Interviewer: The target is the methicillin resistance regulatory protein MecI from Pirellulaceae.

Target sequence: MPKKKTGKTPNPIPTIGAEEMAIFQFIQQKSAATVREVADHFADHGKARTTVLTVMDRLRSKGLLSRKKVGASFQYQPCVEPSVVIQSMVKDFVRRVLGGSISPFTAYMSQSGEMTESEIQELKKVVAELEQKQIDSKANS

Starting minibinder: MSFDELMRIRDMVLKSGGSREIARKLLKYLRAVRDGEVLSEEEEREFERILEIILEYERRRARQ

This is the structural model for those sequences.
């Protein structure tokens, strides 16, 4: 069966959840890891081995990990620069703010006194400018 | 950043509904990206942690 080609950086940067990020960062710190090594580490934190396997394969299909066979098992290793990850998270954050889904967060911050109205308006302005820079960067390429 | 650090920060944000320090750092890092400033690897990882906390917080709030 032909394998899907992954590892390219398509126009949409993939979304990375908290659980995926934790597992990715553990593998990054070790440079490479097997599913067993990751599962052993995260078993003490309540993660099932099947969950770890699913997450690592999802990270691979998203192009963030690659794997190679070493002996009887597969080793997974990062195949992107760390800045690709932050760009993915910034893109998701911008999308959620502009789509209105993070507005309950900003309203909560204002009501709780964690952010002033001025700071919330600056956040919204910076987000809009970041979106504009992404558009301009593509146009100038 | 370790798994334990991520879970502690996430729990702190969920418990308090957001930290003032997290909000200030979010603005700092978003401005840096807007202005084209180069973040160190340590700063990038802190920014990643902050973004994940906020995105998970929003996800949890939306479910309630």
């Amino acid at each position: 069966m032909p394998k899907k080609k992954t590892g390219k950086t398509p126009n949409p940067i993939p979304t990375i959840g908290a659980e995926e990020m934790a597992i990715f960062q553990f593998i990054q710190q070790k440079s490479a890891a097997t599913v067993r090594e990751v599962a052993d580490h995260f078993a003490d934190h309540g993660k099932a081995r099947t969950t770890v396997l699913t997450v690592m394969d999802r990270l691979r299909s998203k192009g963030l990990l690659s794997r190679k066979k070493v002996g009887a098992s597969f080793q997974y290793q990062p195949c992107v620069e760390p800045s690709v990850v932050i760009q993915s998270m910034v893109k998701d954050f911008v999308r959620r703010v502009l789509g209105g889904s993070i507005s309950p967060f900003t309203a909560y911050m204002s009501q709780s006194g964690e952010m002033t109205e001025s700071e919330i308006q600056e956040l919204k302005k910076v987000v809009a400018e970041l979106e504009q820079k992404q558009i301009d960067s593509k146009a100038n390429s | 950043m370790s798994f334990d650090e991520l879970m502690r920060i996430r729990d702190m944000v969920l418990k308090s509904g957001g930290s003032r320090e997290i909000a200030r750092k979010l603005l700092k890092y978003l401005r840096a990206v807007r202005d084209g400033e180069v973040l160190s690897e340590e700063e990038e990882r802190e920014f990643e942690r902050i973004l994940e906390i906020i995105l998970e917080y929003e996800r949890r709030r939306a479910r309630q």

Designer: None of these binders has been made or tested; all structures and binding effects are predictions.

Interviewer: Should the binder mutations M1S, L26R, R34M and L55Y be avoided as a set?

Designer: Yes, predicted binding drops, and no reliable pose emerges. Originally, binder L26 and L55 lie against target F93, and R34 forms salt bridges with target E122 and E129, while M1 has no stable contact. Charge beside an aromatic ring and lost ion pairs could both hurt, but no mutation is isolated.

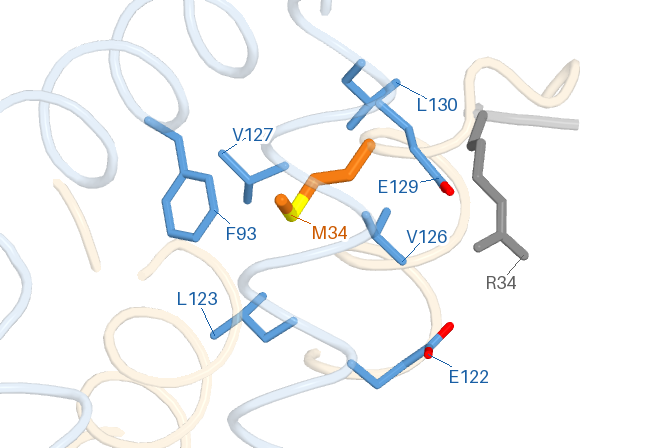
R34M on the earlier pose, with the old side chain gray, the new one orange, and target residues including E122 and E129 blue. In every panel, a dashed line is a polar contact in that particular model; some don't hold up in repeat predictions, and the text doesn't count them.

Interviewer: Does the A23R variant outperform the template, our best design so far?

Designer: No, it is predicted to underperform. Binder A23 touches target M115, whereas the variant cannot be placed confidently. A long, charged side chain may suit that nonpolar contact poorly.

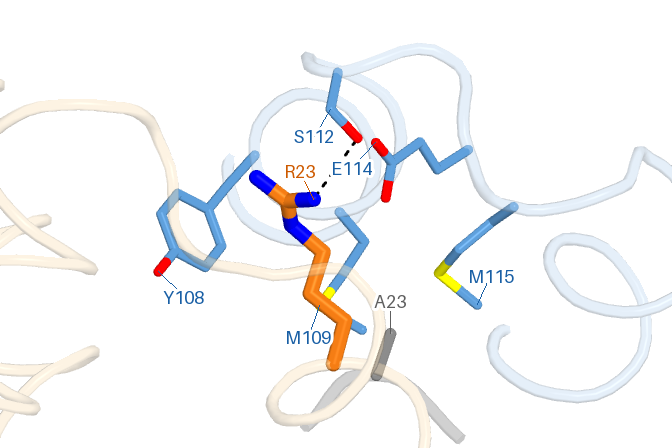
A23R near target M109, E114 and M115.

Interviewer: Tell me whether combining R34P, E48Q, L51A and E52A gains or loses affinity.

Designer: It loses predicted affinity, and its pose is uncertain. In the template, L51 meets target M89, V90 and F93, while E48 and E52 also touch target M89. Alanine removes packing surface, and proline cannot keep R34's salt bridges and may distort the binder's second helix. Any of these could contribute.

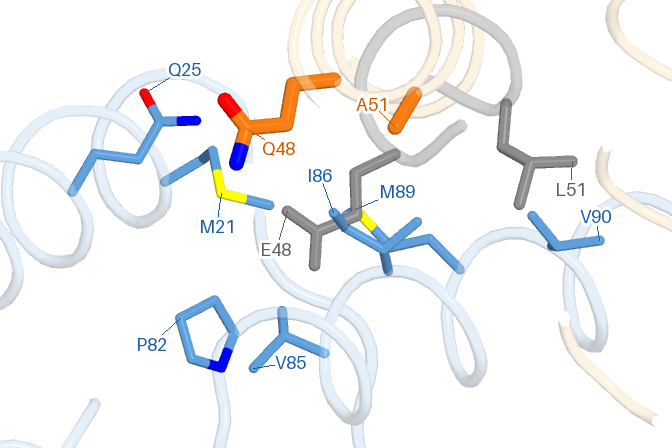
E48Q and L51A near target Q25, M89 and V90.

Interviewer: Should L30Y be avoided?

Designer: Yes, modelled binding weakens. Binder L30 nestles against target F93 and L130. Tyrosine may be too bulky there, though no dependable pose confirms that.

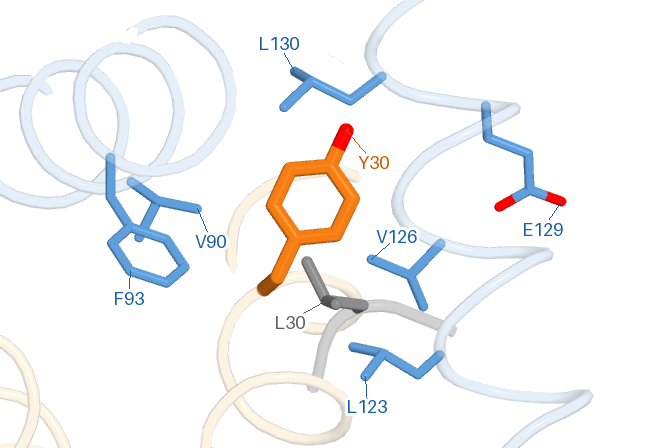
L30Y near target F93, V126 and L130.

Interviewer: Does S16I bind better than the template?

Designer: Yes, it is predicted to, and it becomes the template. Neither residue at this first-helix position steadily touches the target. Elsewhere, binder S19 gains target M109, but other contacts vanish, including E48's hydrogen bond to target Q25. The contacts don't explain the gain.

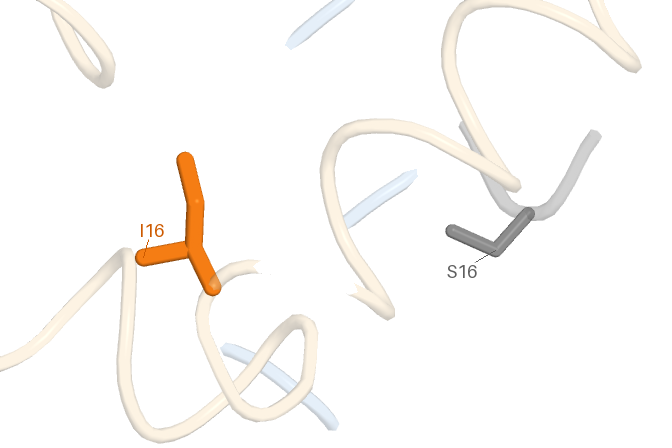
S16I with the old binder laid onto the new pose, and no target residue close enough to draw.

Interviewer: Tell me whether E52A gains or loses affinity.

Designer: It gains computed affinity and is kept. This third-helix glutamate only grazes target M21 and M89, whereas alanine settles against target A18 and M21. Binder R45 also gains a backbone hydrogen bond with target Q25. A small, helix-friendly side chain probably fits this nonpolar patch better.

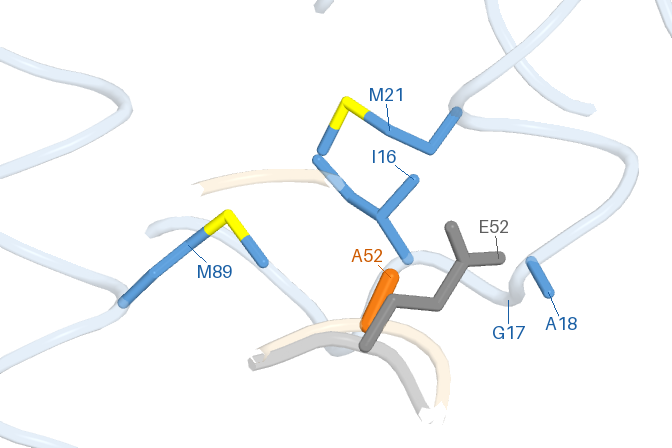
E52A near target A18, M21 and M89.

Interviewer: Should the combination of I22A, A23M, E44R and Y57E be avoided?

Designer: No, it greatly boosts predicted binding, and all four carry forward. M23 keeps target M115 and adds M109; R44 keeps target I86 and adds P82. Binder position 22 has no steady contact either way, and 57 gives up a faint one with target P104. Broader packing may outweigh losses elsewhere, but no single mutation can take credit.

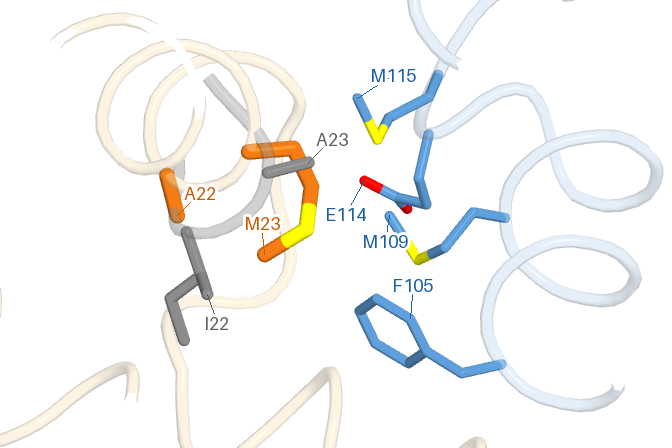
A23M and I22A near target F105, M109 and M115.

Interviewer: Does I16K outperform this template?

Designer: No, they perform alike in the predictions, so I16 stays. Lysine brushes target S112, while binder L6 and I9 lose target Y108 and the first helix picks up target A22 and F42. These shifts may cancel out.

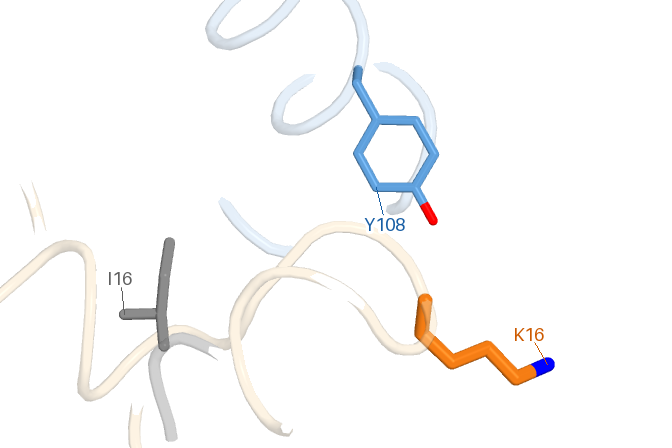
I16K near target Y108, with the old binder laid onto the new pose.

Interviewer: Does R59Q gain or lose affinity?

Designer: Neither; expected affinity is about unchanged, and the template stands. Both residues rest against target T15. Glutamine adds a hydrogen bond to it, apparently worth little.

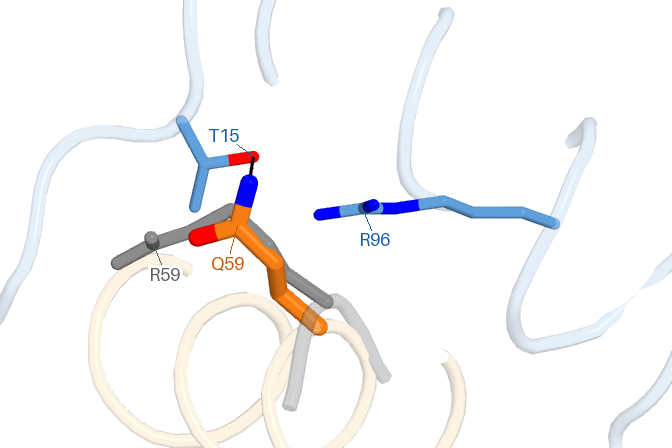
R59Q near target T15 and R96.

Interviewer: Should L55E be avoided?

Designer: Yes, predicted binding falls sharply. Binder L55 covers target M89, D92 and F93. Glutamate gives up that packing and brings its negative charge near target D92, so lost hydrophobic contact and repulsion are plausible causes.

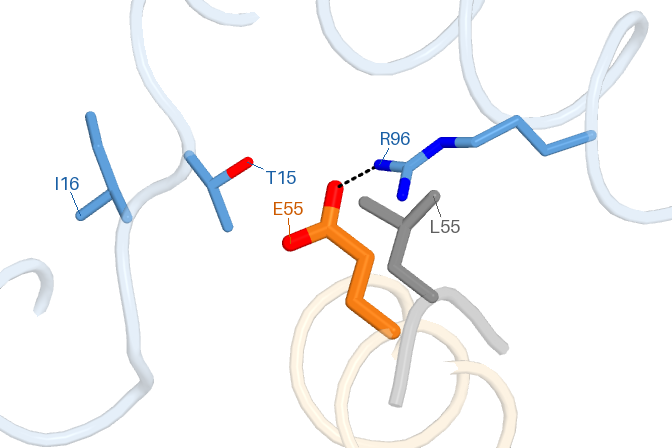
L55E near target T15, I16 and R96, with the old binder laid onto the new pose.

Interviewer: Does E58Y with R59E outperform the template?

Designer: Yes, the pair improves modelled binding and is adopted. Binder position 58 moves from target S101 and I102 to R96, while E59 forms a salt bridge with that arginine and a hydrogen bond with target T15. A ring and a negative charge both make reasonable partners for arginine, though their contributions aren't separated.

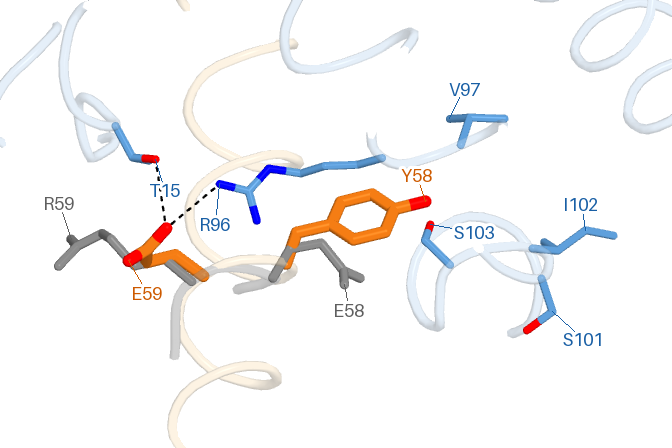
E58Y and R59E near target T15, R96 and S101.

Interviewer: Tell me whether I54V with L55E gains or loses affinity.

Designer: It loses a great deal of predicted affinity. V54 keeps target F93 but trades F105 for V97. E55 leaves target M89, D92 and F93 for T15 and a salt bridge with R96, which apparently cannot replace the lost packing.

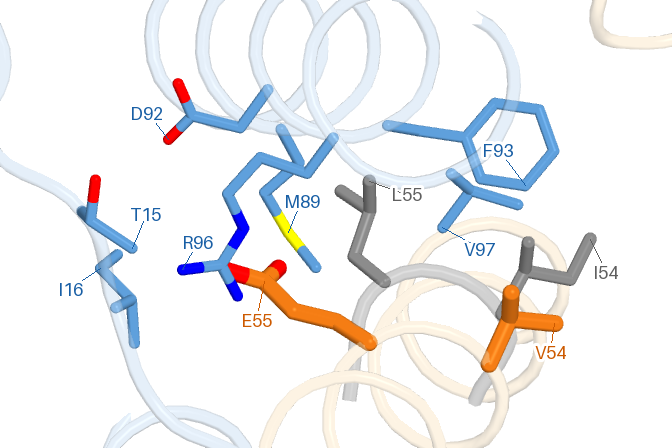
L55E and I54V near target M89, F93 and R96.

Interviewer: Should S19G with L55E be avoided?

Designer: Yes, computed binding drops steeply. Binder S19 rests on target M109, which glycine only skims. E55 bonds with target T15 and R96 but sits near D92's like charge. Every L55E variant loses this position's packing on target M89 and F93, the likeliest shared cause.

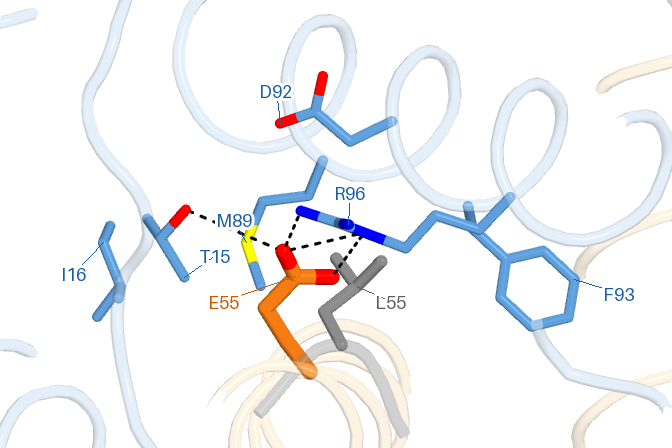
L55E near target T15, D92 and R96.

Interviewer: Does the variant with M23W, L26W, L30Y and R44F outperform the template?

Designer: No, it is predicted to bind far worse, with no trustworthy pose. The template's M23 touches target F105 and M115, both leucines meet target F93, and R44 lies on target P82 and I86. Large rings may overcrowd these sites; only L30Y has been seen to hurt alone.

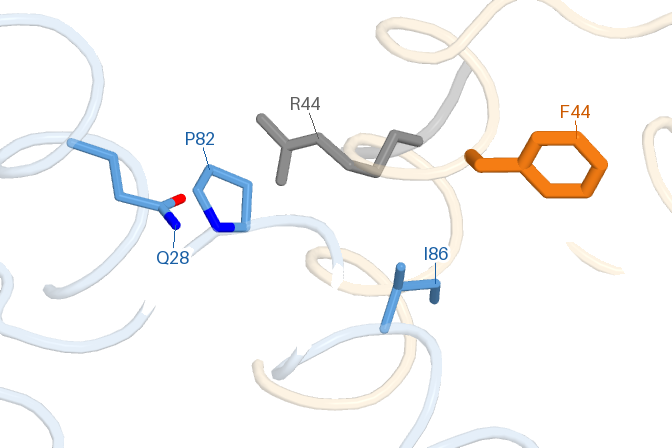
R44F on the earlier pose, near target Q28, P82 and I86.

Interviewer: Does R49F with I54V gain or lose affinity?

Designer: It loses modelled affinity. Binder position 49 swaps a hydrogen bond to target Q25 for packing on target M21 and A22, and binder A52 loses its contact with that methionine. V54 retains target F93 and F105.

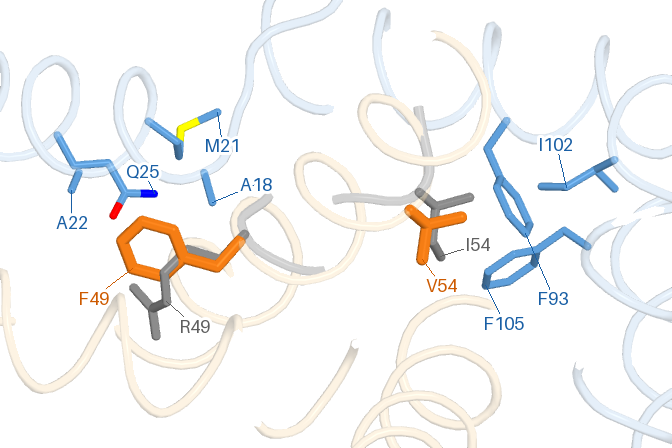
R49F and I54V near target M21, Q25 and F93.

Interviewer: Should I54V alone be avoided?

Designer: Not necessarily; it's predicted to be neutral, and the template keeps I54. The smaller valine still reaches target F93 and F105. That points to R49F as the likely liability in the previous pair, and to L55E in its pairing with I54V.

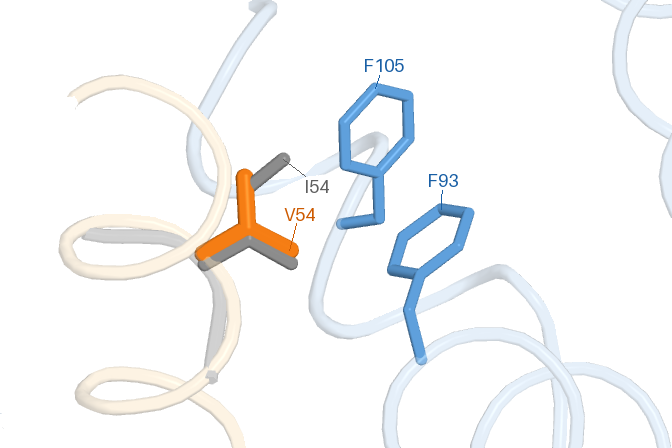
I54V near target F93 and F105.

Interviewer: Which design is best overall?

Designer: The one carrying S16I, I22A, A23M, E44R, E52A, Y57E, E58Y and R59E. It is predicted to bind far better than the start, with a confidently modelled interface.

Its sequence: MSFDELMRIRDMVLKIGGSREAMRKLLKYLRAVRDGEVLSEEERREFERILAIILEEYERRARQ

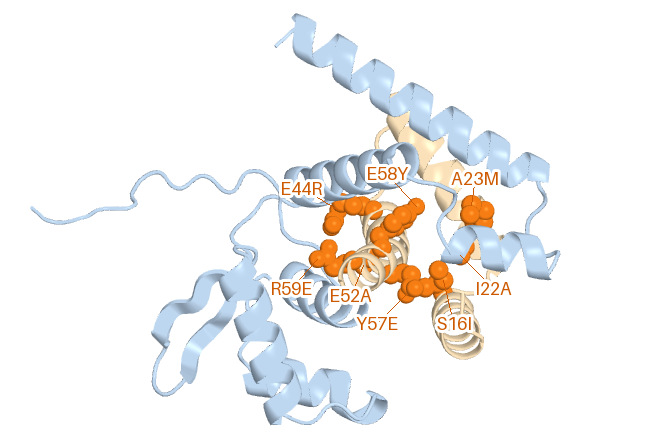
The final complex, with the target pale blue, the binder pale orange and side chains that differ from the start as orange spheres.

Interviewer: What does this target want from a binder?

Designer: The predictions favor a hydrophobic core on the binder's second and third helices. L26, L30, L51, I54 and L55 surround target F93, with valine tolerated at 54, and F47 covers target I86 and V90. They favor a small residue at 52, facing target M21, and, as part of a group, methionine at 23 and arginine at 44.

Around that core, the favored design pairs binder R20, R31 and R34 with target E119, E122 and E129, binder E48 and R49 with target Q25, and binder Y58 and E59 with target R96. The predictions argue against arginine at 23, tyrosine at 30, probably phenylalanine at 49, several large rings added together and, most consistently, glutamate at 55.